# Antibody Fv designs against a bacterial DUF3253 domain-containing protein

Target, DUF3253 domain-containing protein: MDELLIETAMKAIRDYLRTRPDAADTVEGIHEWWITWPGEAEPLTITRAALERLEAGGELERRRIGKRELWRARREG

Starting Fv, heavy (H:) and light (L:) chains, each numbered sequentially: VH: QVQLVQSGAEVKKPGASVKVSCKAFGYSFTYSAIHWVRQAPGQGLEWVGWIIPESGYTRYAQKFQGRVTMTRDTSISTAYMELSRLRSDDTAVYYCARFRPTMPSIDNSWGQGTMVTVSS VL: DIQMTQSPSSVSASVGDRVTIACQASQYINNQLNWYQQRPGKAPQLLIYKATNLESGVPSRFSGSGSGTDFTLTINSLQPEDFATYYCQQEFDGRITFGGGTKLEIK

All structures and binding outcomes described here were computed, not measured experimentally.

## CDR-H1, CDR-H3 and CDR-L3

Design 1 introduced H:S32Y+H:S55T+L:G94Q, and predicted affinity worsened. The original residues had only grazed the target (whose residues carry no prefix): H:S32 at A41, H:S55 at E28 and L44, and L:G94 at W33. The variant could not be placed reliably, leaving the cause open, and the starting Fv remained the parent sequence.

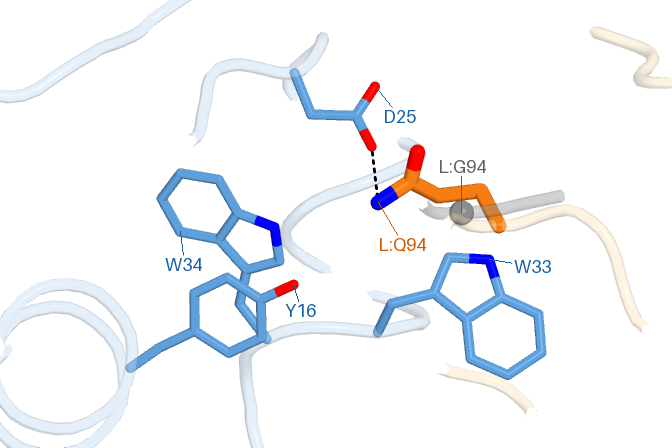
L:G94Q near target Y16, D25, W33 and W34, with the old side chain gray, the new one orange and target residues blue. In every panel, a dashed line is a polar contact in that particular model; the text follows the consensus of the predictions, so the two can differ.

Bearing H:A33K+H:T102Y+L:F92I, design 2 was predicted to bind less strongly. H:A33 had rested against E32 and H:T102 had brushed T36, while L:F92 had lain against R20 and hydrogen-bonded to Y16 through its backbone. No dependable binding mode emerged. Lysine could complement E32 in charge, but may not have fitted the space of an alanine.

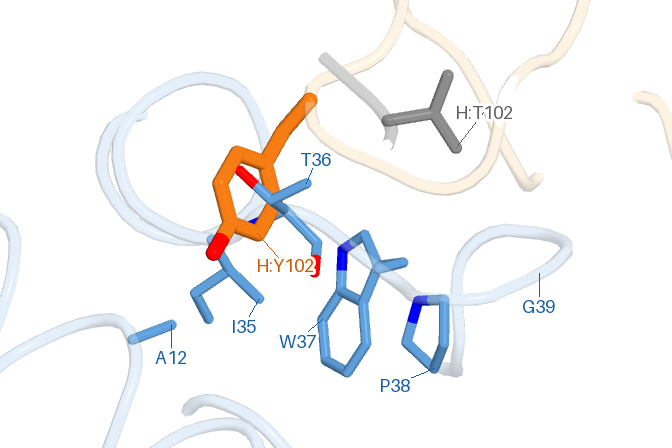
H:T102Y, overlaid on the parent pose, near target T36, W37, P38 and G39.

Given H:S28T+H:M103D+L:R95M, binding of design 3 was expected to diminish. H:M103 had packed against T36, whereas H:S28 had scarcely reached E40 and L:R95 had made no lasting contact. The new geometry was uncertain, although replacing methionine with a carboxylate near an acidic surface was a plausible liability.

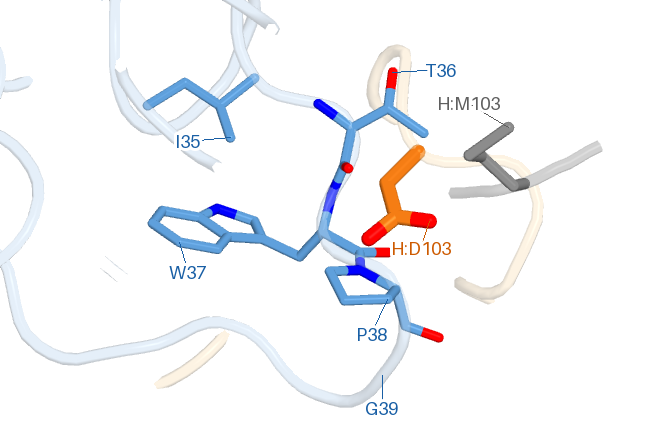
H:M103D, overlaid on the parent pose, near target T36, W37 and P38.

## The heavy chain around target E28, H31 and E40

Design 4, H:Y27R+H:I52Y+H:R98K, looked like a far better binder than the parent sequence in the model. Where H:I52 had contacted only E28, H:Y52 spanned E28, H31 and L44 and hydrogen-bonded to H31, as suits a broad ring with a polar tip. The salt bridge to E40 changed hands: H:K98 lost it, while H:R27 formed one where tyrosine had made only glancing contact. H:S55 also gained packing against E28, and H:I106 against G39. The three mutations, whose contributions were not separated, were carried forward.

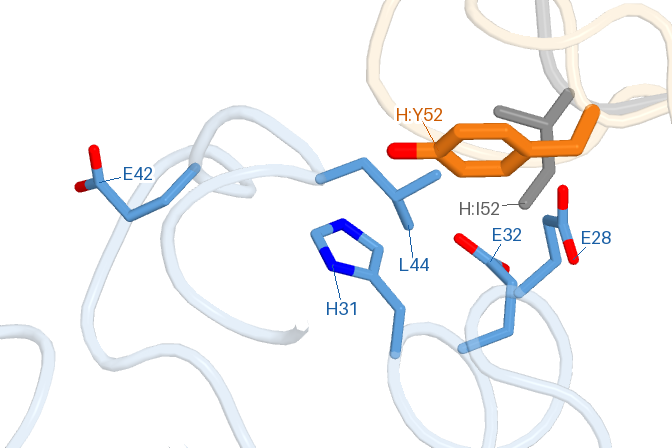
H:I52Y near target E28, H31, E32 and L44.

With H:R27K+H:W50R+H:Y52K in design 5, predicted binding moved sharply downward. The mutations replaced the arginine paired with E40, the tryptophan covering E28 and G29, and the tyrosine bonded to H31. No reliable complex was obtained, but the result suggested that positive charge could not stand in for aromatic packing, even on an acidic helix.

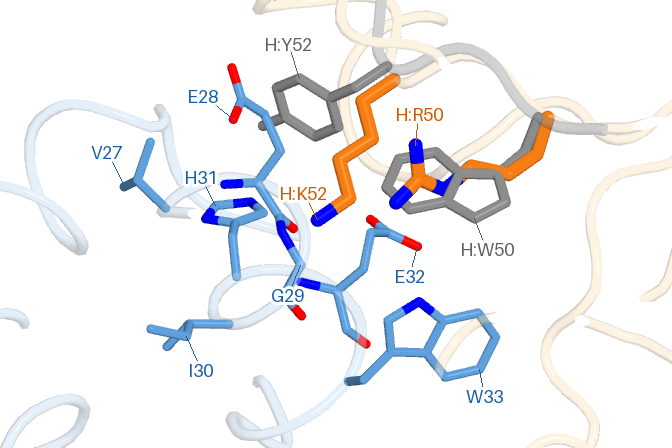
H:Y52K and H:W50R, overlaid on the parent pose, near target E28, G29, H31 and E32.

Design 6, H:S32D+H:Y52I+H:R100Y, was predicted to perform far worse than the parent sequence, and its placement was uncertain. Reverting H:Y52 removed the ring and hydroxyl that had engaged H31, and H:R100Y replaced an arginine lying against W37. H:S32 had skimmed E32 and A41, so an aspartate there may also have been repelled by E32.

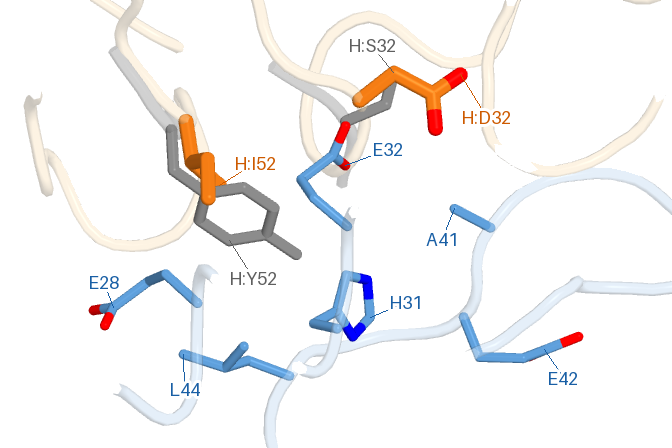
H:Y52I and H:S32D, overlaid on the parent pose, near target E28, H31, E32 and A41.

## Both chains around target D25, E32 and W33

Design 7 introduced H:S55T+L:E91L+L:G94Q, and predicted affinity improved. Whereas glycine had only brushed W33, L:Q94 packed against it and hydrogen-bonded to D25. H:T55 kept the serine's hydrogen bond and packing with E28. L:L91 touched W33 less than glutamate had, but removed a negative charge facing an acidic target. This design became the parent sequence. Two of its mutations had appeared in design 1, suggesting that their effect depended on the accompanying residues.

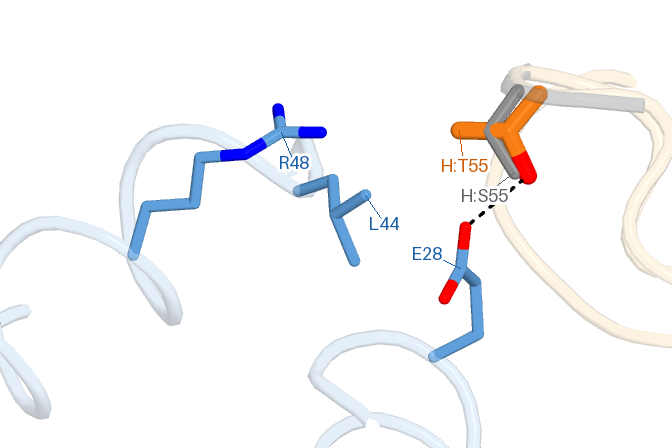
H:S55T near target E28, L44 and R48.

Bearing H:R100L+L:F92W+L:Q94W, design 8 was modelled as binding much less strongly. H:R100 had formed a salt bridge with E32 in the parent sequence, and leucine found no stable partner. L:W94 stayed against W33 but lost the bond to D25, while H:W50 and H:Y52 lost their packing against E32. L:W92 retained contact with R20 and added a backbone hydrogen bond to it, which evidently did not compensate.

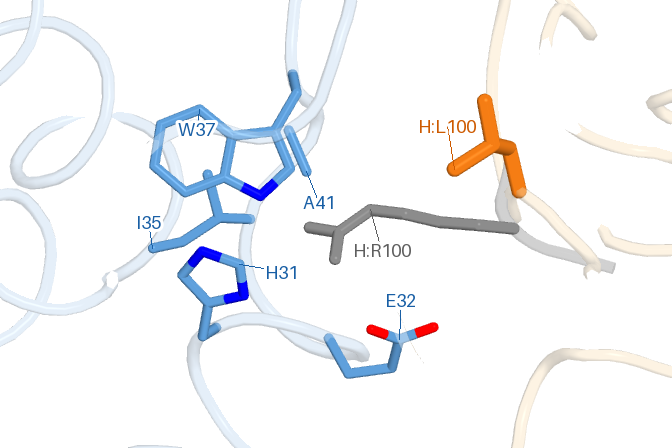
H:R100L in design 8, near target H31, E32, W37 and A41.

Given H:R100L alone, binding of design 9 was expected to diminish greatly. The salt bridge to E32 gave way to marginal contacts with E32, W37 and A41. This mutation was thus sufficient for a large loss, probably because leucine offered neither charge nor side-chain hydrogen bonds.

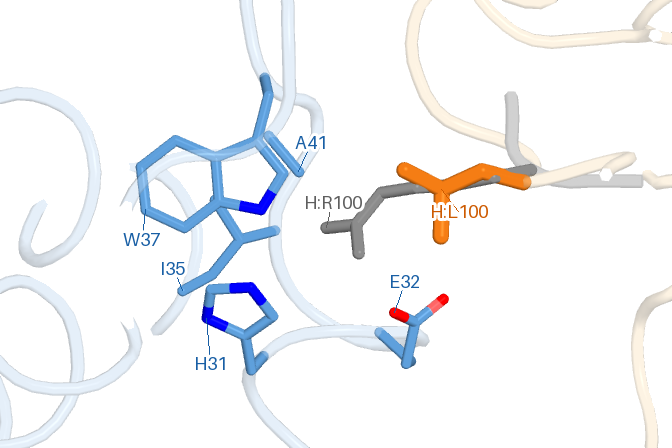
H:R100L in design 9, near target H31, E32, W37 and A41.

Design 10, H:A33R+H:T58D+L:Q94V, looked like a much poorer binder in the model and yielded no trustworthy pose. H:A33 had sat against E32 and bonded to it through its backbone, so arginine, like the earlier lysine, may have been too long. Valine could not reproduce the bond from L:Q94 to D25. H:T58 had made no consistent contact.

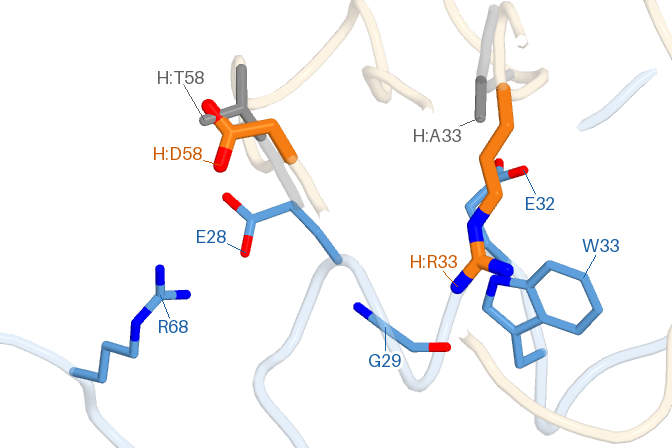
H:A33R and H:T58D, overlaid on the parent pose, near target E28, E32, W33 and R68.

With H:S32Y alone in design 11, predicted binding moved downward. Neither serine nor tyrosine did more than graze the target, but two hydrogen bonds disappeared elsewhere: from the H:Y31 backbone to target H31, and from H:E54 to the backbone of target L44. The larger ring may have displaced its neighbours, which could also have contributed to the result of design 1.

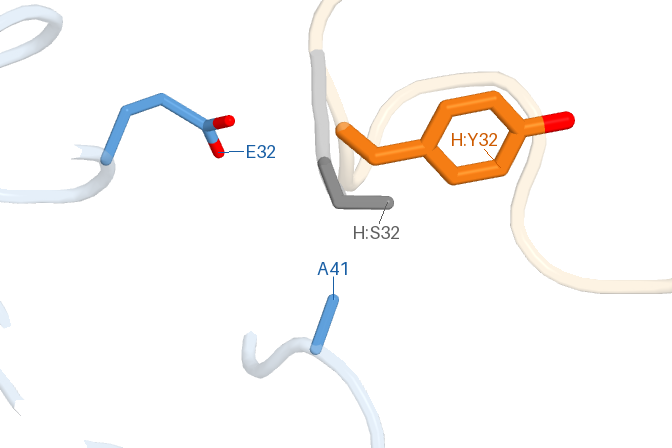
H:S32Y near target E32 and A41.

Design 12, H:R100K, was predicted to perform worse than the parent sequence. Lysine exchanged the E32 salt bridge for hydrogen bonds to the backbone of H31 and E32. The loss was smaller than with leucine, suggesting that a positive charge helped but that arginine's reach and guanidinium group also mattered.

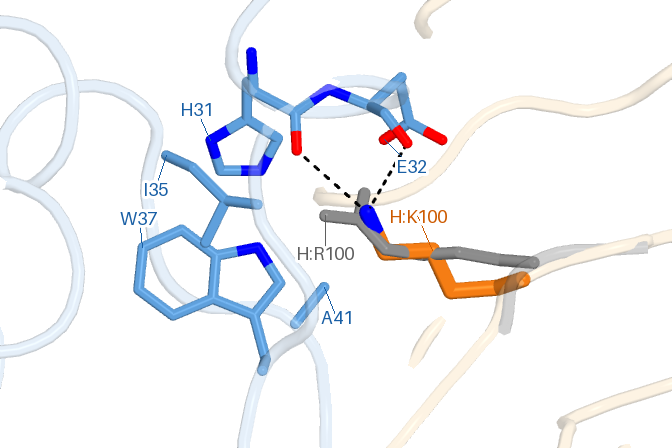
H:R100K near target H31, E32, W37 and A41.

## CDR-H3 along target T36 to E40, and the flanking loops

Design 13 introduced H:M103G+L:F92Y+L:Q94E, and predicted affinity worsened greatly. Glycine removed the side chain that had met T36, tyrosine replaced the ring against R20, and glutamate put a like charge where L:Q94 had bonded to D25. Lost packing and repulsion were both plausible, but the complex was too uncertain to distinguish them.

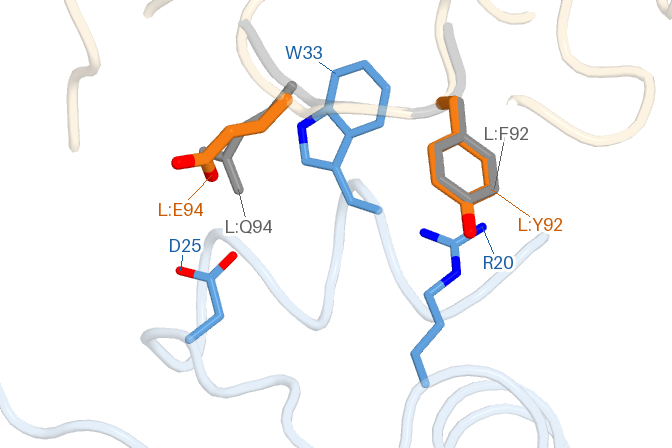
L:Q94E and L:F92Y, overlaid on the parent pose, near target R20, D25 and W33.

Bearing H:Y57R+H:T102I+L:L91Y, design 14 was predicted to bind far less strongly. H:Y57 had covered T26 and E28, while H:T102 had lightly touched T36, W37 and G39, and L:L91 had brushed W33. Losing the ring or crowding the other two sites may have been responsible, although no reliable pose was available to confirm either.

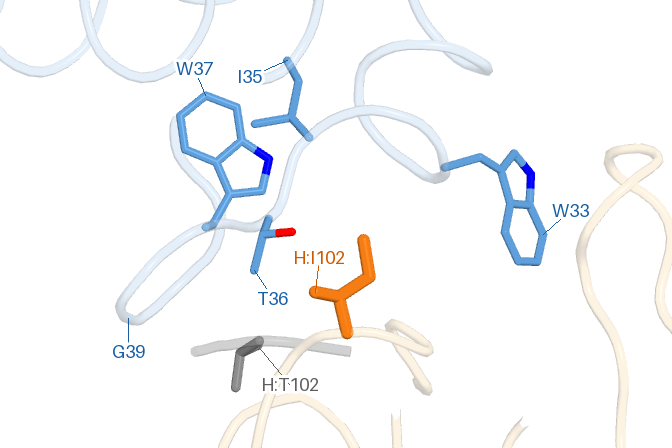
H:T102I near target T36, W37 and G39.

Given H:P104G, binding of design 15 was expected to improve. Neither residue contacted the target consistently, so the effect was presumably indirect, with glycine freeing CDR-H3 to settle differently. H:T102 gained packing against G39, and H:R100 now lay against E40 and A41 and bonded to the G39 backbone. H:R27 lost its packing against E40, and H:Y31 its backbone bond to target H31. The mutation was carried forward.

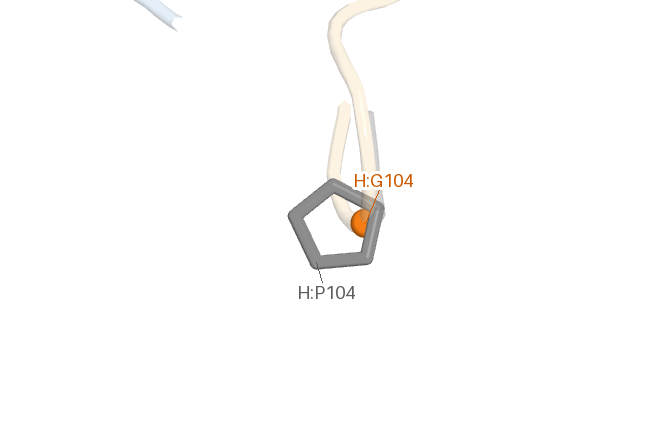
H:P104G, with no target residue close enough to be drawn.

Design 16, L:F92Y, looked like neither a better nor a worse binder in the model. Both rings lay against R20, and the tyrosine added a backbone hydrogen bond to it. H:Y31 regained its bond to target H31, while H:T102 lost its packing against G39. These changes may have offset each other, and the parent sequence was retained.

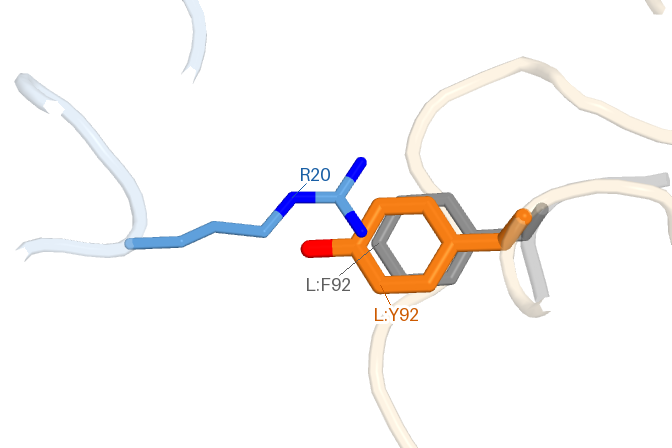
L:F92Y beside target R20.

With H:R100G+H:P101L+H:M103L in design 17, predicted binding moved steeply downward. H:G100 lost the contacts with G39, E40 and A41, and H:L101 lost the proline's faint ones with T36 and W37. H:M103 had packed against T36 and P38 and shared a backbone hydrogen bond with W37, whereas leucine only skimmed them. H:T102 also lost its packing, so contacts regained by H:R27 and H:Y31 apparently could not offset a largely disengaged CDR-H3.

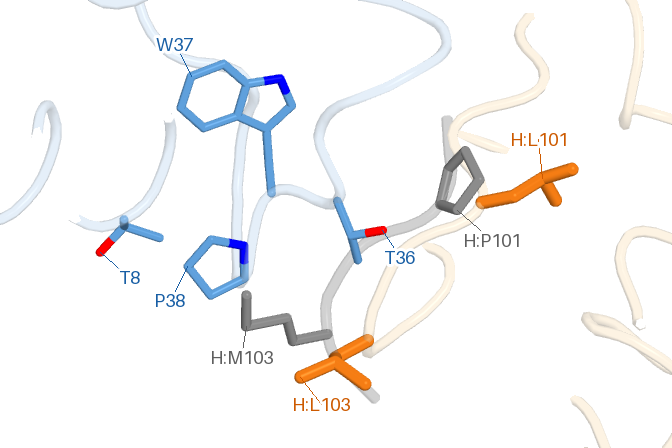
H:M103L and H:P101L near target T8, T36, W37 and P38.

Design 18, H:W50K+H:R100N+H:T102V, was predicted to perform far worse than the parent sequence. H:W50 had covered E28 and E32, but lysine scarcely reached E32 and W33. The shorter H:N100 kept none of the arginine's contacts, and H:V102 left G39 and only grazed T36 and W37. H:A33 also lost its packing against E32. Despite gains at H:Y31 and H:E54, contact thinned along both the target's helix and its adjoining loop.

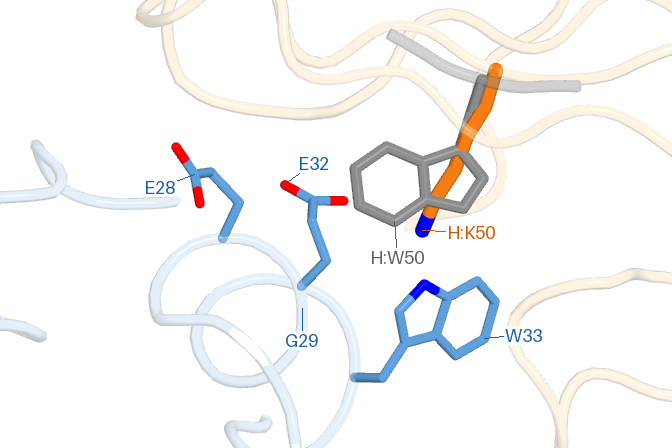
H:W50K near target E28, G29, E32 and W33.

## The interface as a whole

Design 15 was the best overall, with a confidently modelled interface and far better predicted binding than the starting Fv. It carried H:Y27R+H:I52Y+H:S55T+H:R98K+H:P104G+L:E91L+L:G94Q.

Final sequence: VH: QVQLVQSGAEVKKPGASVKVSCKAFGRSFTYSAIHWVRQAPGQGLEWVGWIYPETGYTRYAQKFQGRVTMTRDTSISTAYMELSRLRSDDTAVYYCAKFRPTMGSIDNSWGQGTMVTVSS VL: DIQMTQSPSSVSASVGDRVTIACQASQYINNQLNWYQQRPGKAPQLLIYKATNLESGVPSRFSGSGSGTDFTLTINSLQPEDFATYYCQQLFDQRITFGGGTKLEIK

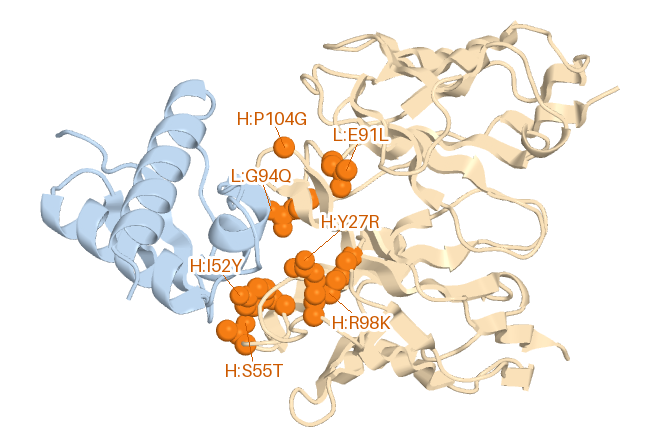
The final complex, with the target pale blue, the binder pale orange and side chains that differ from the start as orange spheres.

The predictions favored aromatic residues at H:50, H:52 and H:57 around target E28, with H:Y52 bonding to H31 and H:T55 to E28. Along the loop from T36 to P43, they favored arginine at H:100 and a flexible glycine at H:104, both supported by single mutations, alongside packing by H:M103 and H:Y31. Target D25 was met by H:R59 and the neutral amide of L:Q94, W33 by L:Q94 and L:I96, and R20 equally well by phenylalanine or tyrosine at L:92.

The predictions disfavored leucine or lysine at H:100 and a bulky tyrosine at H:32. Less certainly, because these mutations came only in combinations, they also disfavored long basic residues at H:33, replacement of H:M103 or L:Q94, and trading the CDR-H2 aromatics for positive charges, despite the acidity of the target surface.